Fitting a minibinder to the helical face of FlgB

The surface this binder covers is a long, mostly helical face formed by two separate stretches of the target's sequence. Small alanines and serines lie among larger hydrophobic side chains, with charged residues scattered along the way. It belongs to FlgB, a flagellar basal body rod protein from Burkholderiaceae.

Target sequence: MSIDLVSAIVSKALDGLFVRQTVTADNIANANSDGFTPARISFEDALRAAASPRHGDEPTRVSERVAGVTPTLDLAAMNRSEGVQLDQEIATASETSARYAMLTGMLDRTLQLQTLAIKGV

Starting minibinder, 77 residues: MKLLKKLSKAAIKKEGSEKFSKEVKEVFKKYIKGYEIQKEIIKEEFGDDEELLKLFEIFHIPFFLFIIKKIREKNDQ

This is the structural model for those sequences.
């Protein structure tokens, strides 16, 4: 898998995680709002499907397919919801923040190693 | 997390509303608990990686402020 494709996948994952945090912040702020339906978003399965190899794929086609992934509302999860569950929303926020930090840290370290390799040549 | 506690107290002092103060305190208490759980998970999976733990903490500061902003905006409606 090329470094350009990996960067595209990580970038879209970070975008999805950021949207999830935004939605989660709104849910948390409305924990005491009567009749508020907490929103949920989904993107991981679509991103995994877009990034999966297909017969005859060229690297640019995979990158273009990944670039087209956008987060969408998870209507099934929202239909199962019985209002804002504050403990669950905060757990989601913490997990999302941990995933975001891990992805950004991995990307930053990869770029630093590439910079060192270039300078050493 | 001492910085998040200071930010919570400053936001409460600025607004002065009892409803706002109660909501911010509840969210802060639960937020710290969730933060500490995830911090321990990171330590178990990746060890005492100070750079990663610092990124995790830094990301939480602007998000917590964003939550406080959202609570204020809801209460102002």
């Amino acid at each position: 898998m090329s470094i350009d494709l990996v960067s595209a996948i990580v970038s879209k994952a970070l975008d999805g995680l950021f949207v999830r945090q935004t939605v989660t912040a709104d849910n948390i702020a409305n924990a005491n709002s009567d009749g508020f339906t907490p929103a949920r978003i989904s993107f991981e399965d679509a991103l995994r499907a877009a990034a999966s190899p297909r017969h005859g794929d060229e690297p640019t086609r995979v990158s273009e397919r990944v670039a087209g992934v956008t987060p969408t509302l998870d209507l099934a999860a929202m239909n199962r919801s019985e209002g804002v569950q504050l403990d669950q929303e905060i757990a989601t926020a913490s997990e999302t923040s941990a995933r975001y930090a891990m992805l950004t840290g991995m990307l930053d370290r990869t770029l630093q190693l590439q910079t060192l390799a270039i300078k050493g040549v | 997390m001492k910085l998040l506690k200071k930010l919570s107290k400053a936001a409460i002092k600025k607004e002065g509303s009892e409803k706002f103060s109660k909501e911010v305190k509840e969210v802060f208490k639960k937020y710290i608990k969730g933060y500490e759980i995830q911090k321990e998970i990171i330590k178990e999976e990746f060890g005492d990686d100070e750079e990663l733990l610092k990124l995790f903490e830094i990301f939480h500061i602007p998000f917590f402020l964003f939550i406080i902003k959202k609570i204020r905006e809801k209460n102002d409606q």

The binder lays its second and third helices against this face. Each candidate adds mutations to the best binder so far, called the incumbent, and is compared with it. All structures and binding effects here are computed, and nothing has been measured.

What does F59H do in the binder's third helix? Prediction: it strengthens binding and is carried forward. Phenylalanine rests against target Q21, S97 and Y100, whereas the smaller, more polar histidine keeps only Y100. Contacts also disappear elsewhere, so they do not explain the gain.

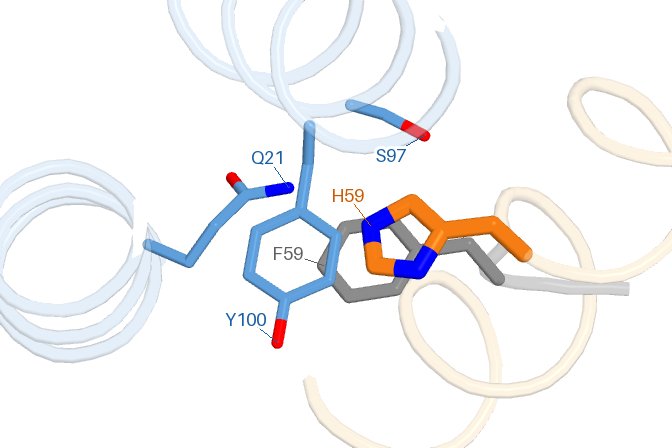
F59H beside target Q21, S97 and Y100, with the old side chain in gray, the new one in orange and target residues in blue. Only one of the repeated predictions is pictured each time, with dashes for its possible hydrogen bonds; only those that persist from model to model count as bonds in the text.

How does G34N in the second helix fare with H60Q and K70N in the third? Prediction: this candidate binds better and becomes the incumbent. Glycine only grazes target S94, while N34 makes a backbone hydrogen bond to it and lies against target I90 and A91. Q60 replaces histidine's packing with a hydrogen bond to target S97. N70 gives up a salt bridge to target D26, so the new contacts may outweigh that loss.

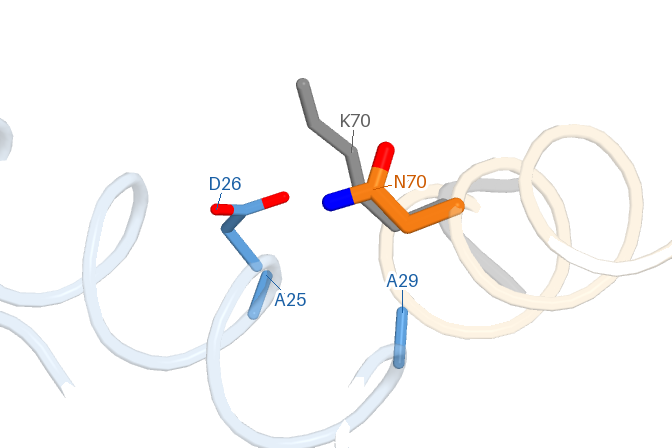
K70N near target A25, D26 and A29.

What happens with E23F in the second helix? Prediction: binding weakens sharply. The glutamate hydrogen-bonds to target N32, which a phenylalanine ring cannot do. The candidate has no reliable modelled placement on FlgB, so whether that bond accounts for the drop is unclear.

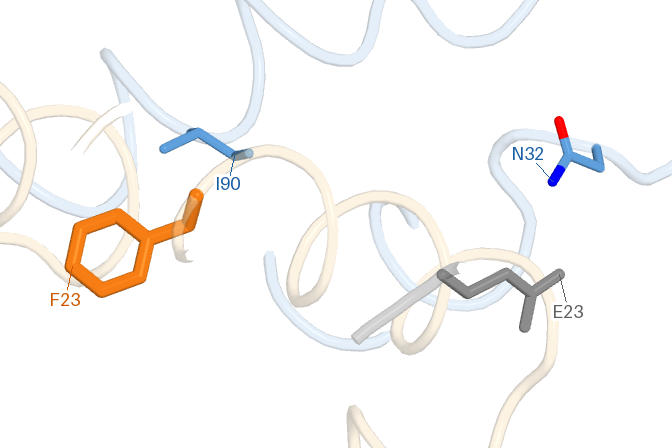
E23F overlaid on the incumbent's pose, with target N32 and I90.

What about I42L with I71A? Prediction: the pair greatly diminishes binding. In the incumbent, I42 brushes target A98 and M102, and I71 covers target A29. The new complex is too uncertain to read, but alanine may be too short to reach its partner, or leucine's different branching may fit poorly.

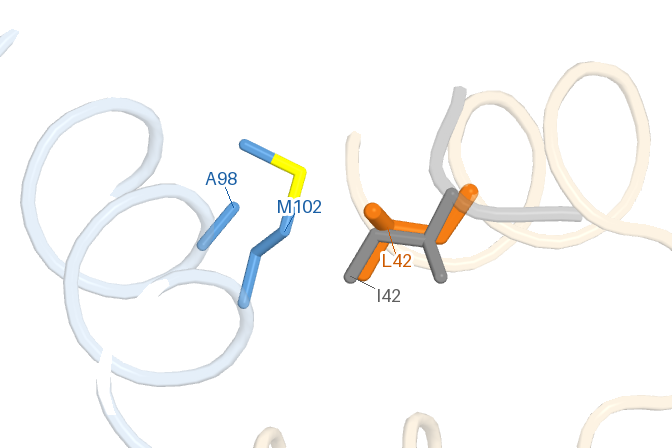
I42L beside target A98 and M102.

How do E26A and I67W work together? Prediction: the candidate binds far worse, with no dependable docking position. Binder E26 had leaned on target L86, and I67 on target A25 and I28. Alanine offers less packing surface, and tryptophan may crowd a space that suits isoleucine.

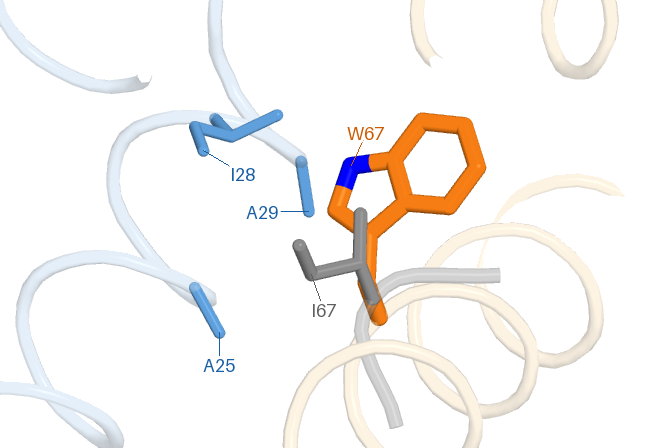
I67W with target A25, I28 and A29.

What follows from E45S, F66E and I67A? Prediction: binding is much weaker, and the binder's position becomes uncertain. E45 has no lasting target contact, but F66 covers target T22 and A25, next to where I67 meets target I28. Putting a charge and a short side chain here plausibly strips away hydrophobic packing.

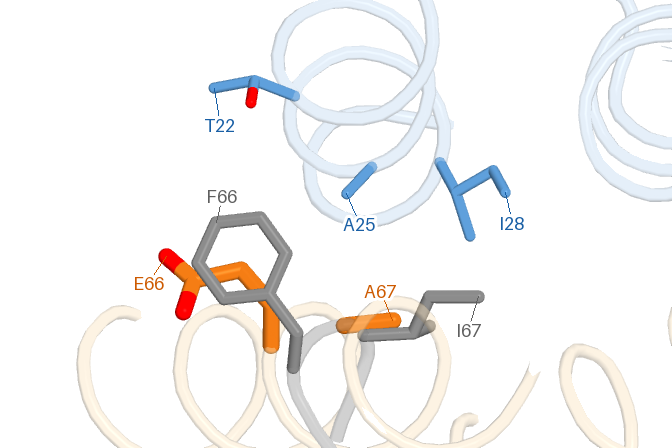
F66E and I67A on the incumbent's pose, with target T22, A25 and I28.

What is the effect of E26M, N34Q and E45L? Prediction: they weaken binding severely, leaving no trustworthy bound structure. Binder E26 had met target L86, and N34 had fitted against target I90, A91 and S94. Glutamine keeps the amide but adds length, which might spoil that fit, though the other mutations could contribute.

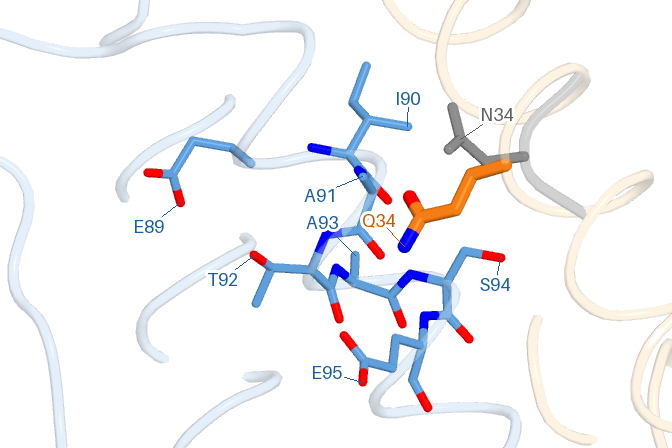
N34Q overlaid on the incumbent's pose, with target I90, A91, S94 and their neighbours.

How does the binder respond to E45D and D49S? Prediction: it binds much worse and finds no clear placement. D49, in the loop between the contacting helices, forms a salt bridge with target R109. Since E45 has no steady target partner, losing the loop's charge is the likelier cause.

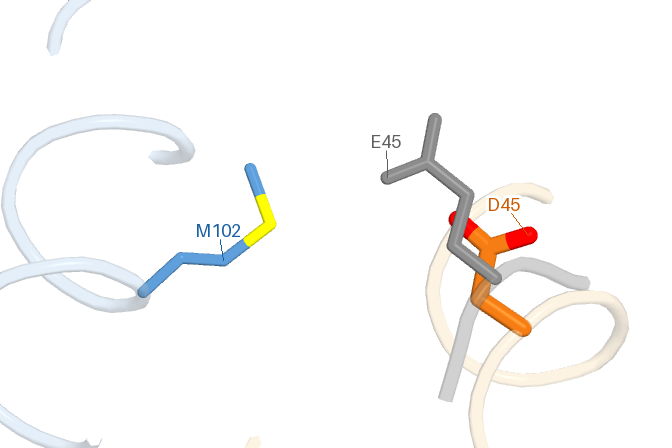
E45D on the incumbent's pose, near target M102.

What comes of Q38V with N70K? Prediction: binding diminishes. Lysine restores the salt bridge to target D26, but valine reaches only target S94, where glutamine also spans E95 and A98. Binder N34 loses its backbone hydrogen bond too. The shorter, branched side chain may cost more than the bridge returns.

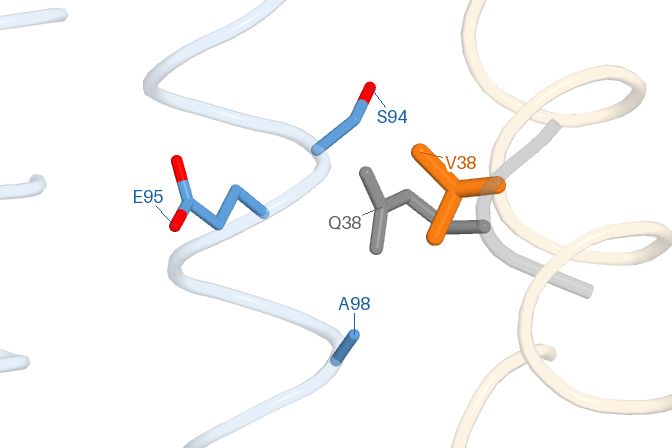
Q38V facing target S94, E95 and A98.

What does F63S do in the third helix? Prediction: binding stays about the same, and the incumbent remains. The ring's packing against target Q21, A25 and A93 gives way to a serine hydrogen bond with Q21. The even trade suggests that an aromatic ring is dispensable here.

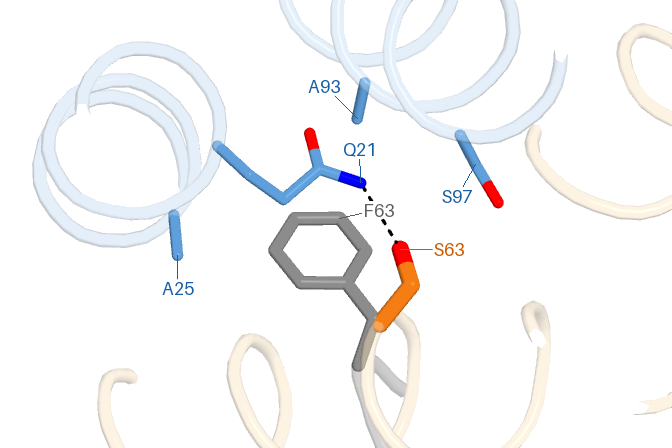
F63S among target Q21, A25, A93 and S97.

What about Y35T and F46Y, both in the second helix? Prediction: binding weakens greatly, and the bound arrangement is unresolved. Y35 had only skimmed target S94, while F46 had nestled against target M102 and M106. An added hydroxyl may sit poorly beside those methionines, although losing the ring at position 35 could also matter.

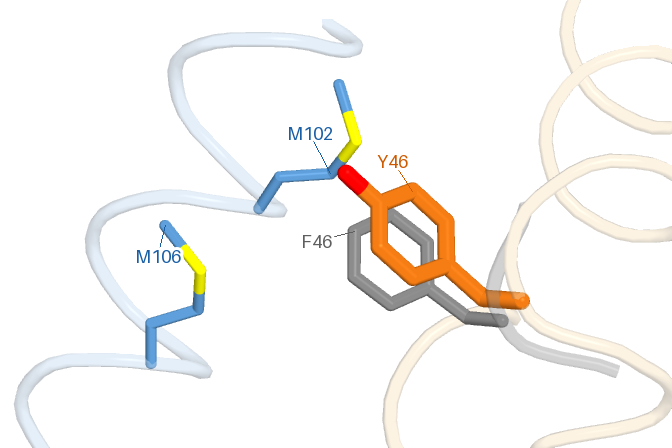
F46Y beside target M102 and M106.

How do N34W, F46M and D49W fare? Prediction: this candidate binds far worse and cannot be placed reliably. The mutations put bulk beside target I90 and A91, remove the ring against the target methionines, and erase the charge facing target R109. Any of these could be responsible.

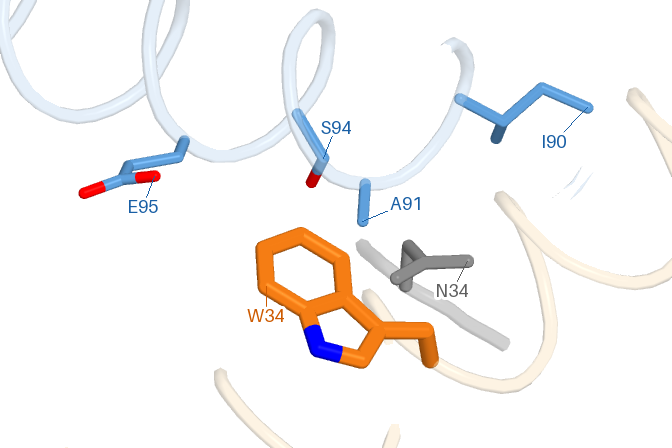
N34W on the incumbent's pose, with target I90, A91, S94 and E95.

What happens when Q38V comes with D49A and N70H? Prediction: binding drops steeply, with no convincing complex. N70 had made only glancing contact, but Q38 had stretched across target S94, E95 and A98, and D49 had paired with target R109. Losing both reach and charge is a plausible explanation.

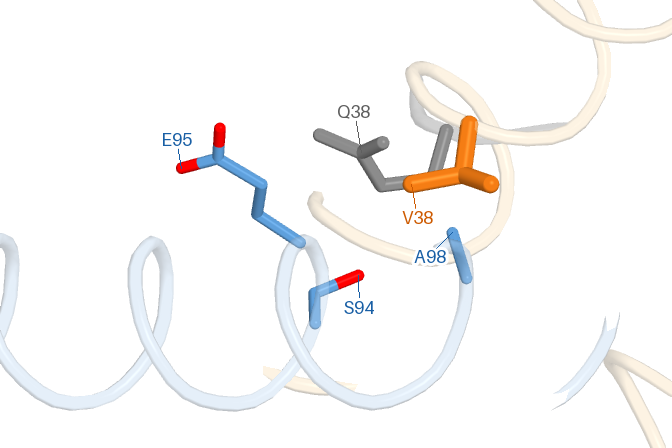
Q38V overlaid on the incumbent's pose, with target S94, E95 and A98.

What do Y31I and D49T change? Prediction: they diminish binding markedly. Isoleucine hardly reaches target I90, on which the tyrosine rests, and threonine loses the link to target R109. Binder F46 also slips off target M106. This again suggests that the loop's charge matters, though D49 is never changed alone.

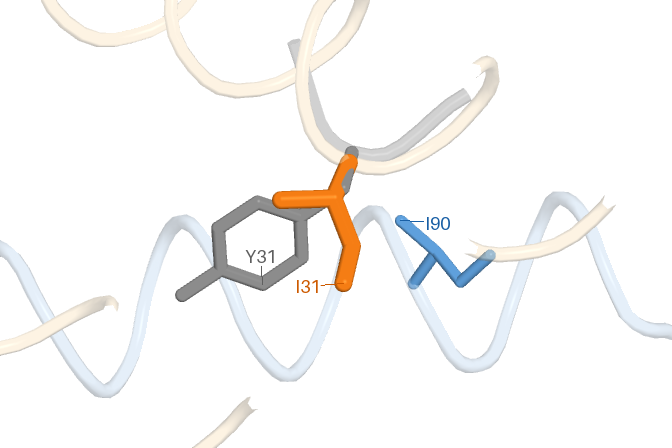
Y31I next to target I90.

How does N34G with Q38A compare? Prediction: it binds worse. Glycine retains the backbone hydrogen bond to target S94 but no longer covers I90 and A91, and alanine falls short of target E95 and A98. Side-chain packing along this stretch seems to add something the backbone cannot supply.

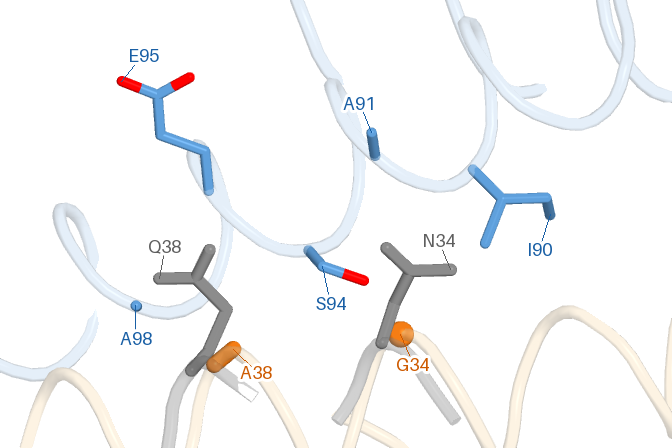
N34G and Q38A with target I90, A91, S94, E95 and A98.

What results from L52Q and K74Y, at opposite ends of the third helix? Prediction: binding is far weaker, and the docking is uncertain. L52 had offered a hydrophobic surface to target M102, while K74 had touched target N30 and hydrogen-bonded to S33. A polar amide and a rigid ring may be poor substitutes in those roles.

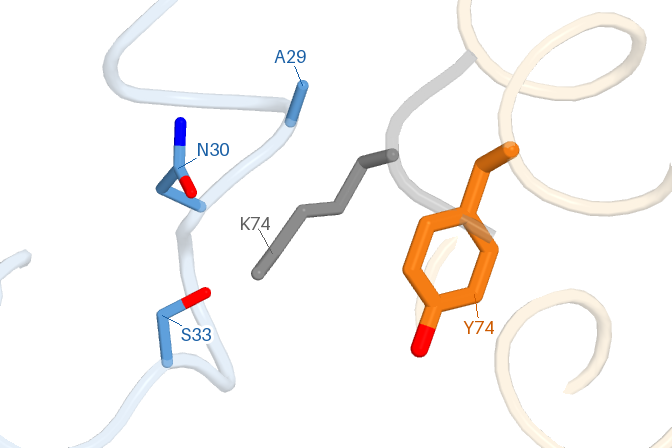
K74Y on the incumbent's pose, with target A29, N30 and S33.

What about Q38T, Q60H and N70K? Prediction: together they weaken binding. The salt bridge to target D26 returns, but H60 touches target S97 without glutamine's hydrogen bond, and T38 loses target E95 and A98. Every candidate that shortens Q38 does worse, hinting that its length matters, although each carries other mutations.

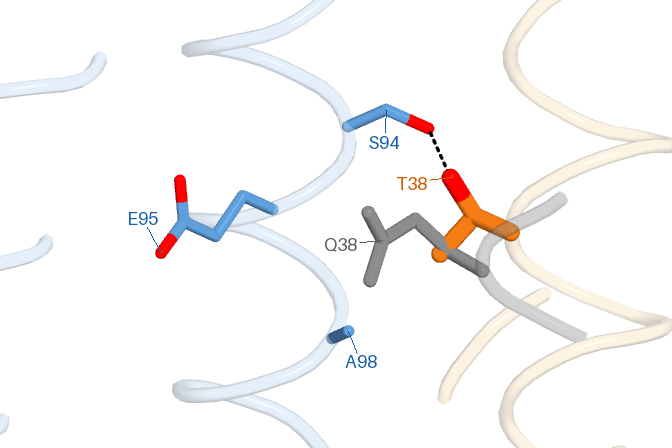
Q38T facing target S94, E95 and A98.

What happens when E23F is paired with N70K? Prediction: the pair boosts binding, and both mutations enter the incumbent. F23 exchanges the hydrogen bond to target N32 for hydrophobic contact with target A31 and L86. K70 reaches further than asparagine, lying along target A25 and bridging to D26. E23F alone does far worse, so lysine makes the difference between those two candidates, perhaps by anchoring the binder where the ring can pack.

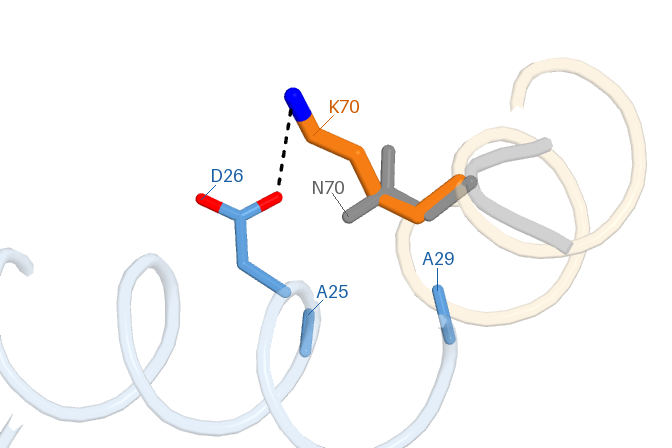
N70K near target A25, D26 and A29.

How do L55K, F63I and F66L affect the third helix's fit? Prediction: they strengthen binding and are kept. K55 trades leucine's contact with target A101 and T104 for a salt bridge to D108. I63 keeps target Q21 and adds S97, while L66 holds target A25 but lets go of T22. The new charge pair and trimmer side chains may both help, but their shares cannot be separated.

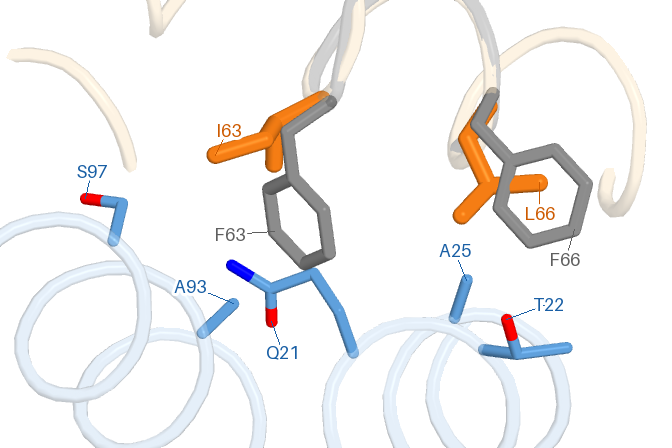
F63I and F66L with target Q21, T22, A25, A93 and S97.

This candidate is the best overall and is predicted to bind far better than the start. It carries E23F, G34N, L55K, F59H, H60Q, F63I and F66L, with the original K70 restored.

Final sequence: MKLLKKLSKAAIKKEGSEKFSKFVKEVFKKYIKNYEIQKEIIKEEFGDDEELLKKFEIHQIPIFLLIIKKIREKNDQ

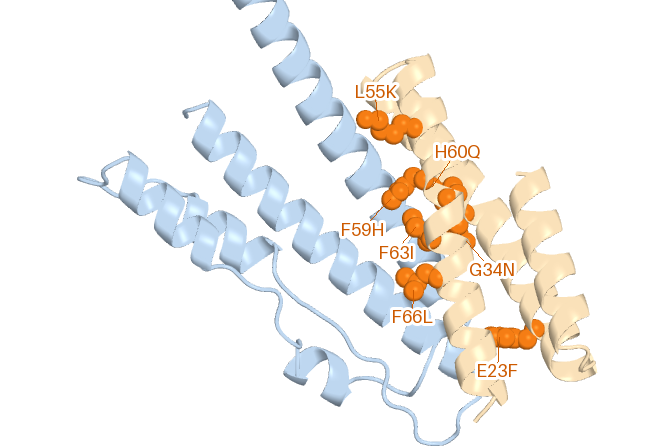
The final complex, with FlgB in pale blue, the binder in pale orange and side chains that differ from the start as orange spheres.

Against this face of FlgB, the predictions favor hydrophobic packing flanked by matched charges. On the binder's second helix, that means rings at 23, 31 and 46, meeting target L86, I90 and the M102 and M106 pair respectively, with F23 favored only alongside K70. On the third, aliphatic side chains at 63, 66, 67 and 71 cover target Q21, A25, I28 and A29, and histidine is preferred to phenylalanine at 59. The middle suits amides of the appropriate length: N34 and Q38 around target S94, and Q60 at target S97. Binder K30, K55 and K70 pair with target D87, D108 and D26, while binder D49 meets target R109.

The predictions argue against removing the charge at 49, shortening Q38, resizing N34, or making I67 much larger or smaller. These warnings rest on mutations made in combination, so they point to likely sensitive positions without fixing the cost of any one change.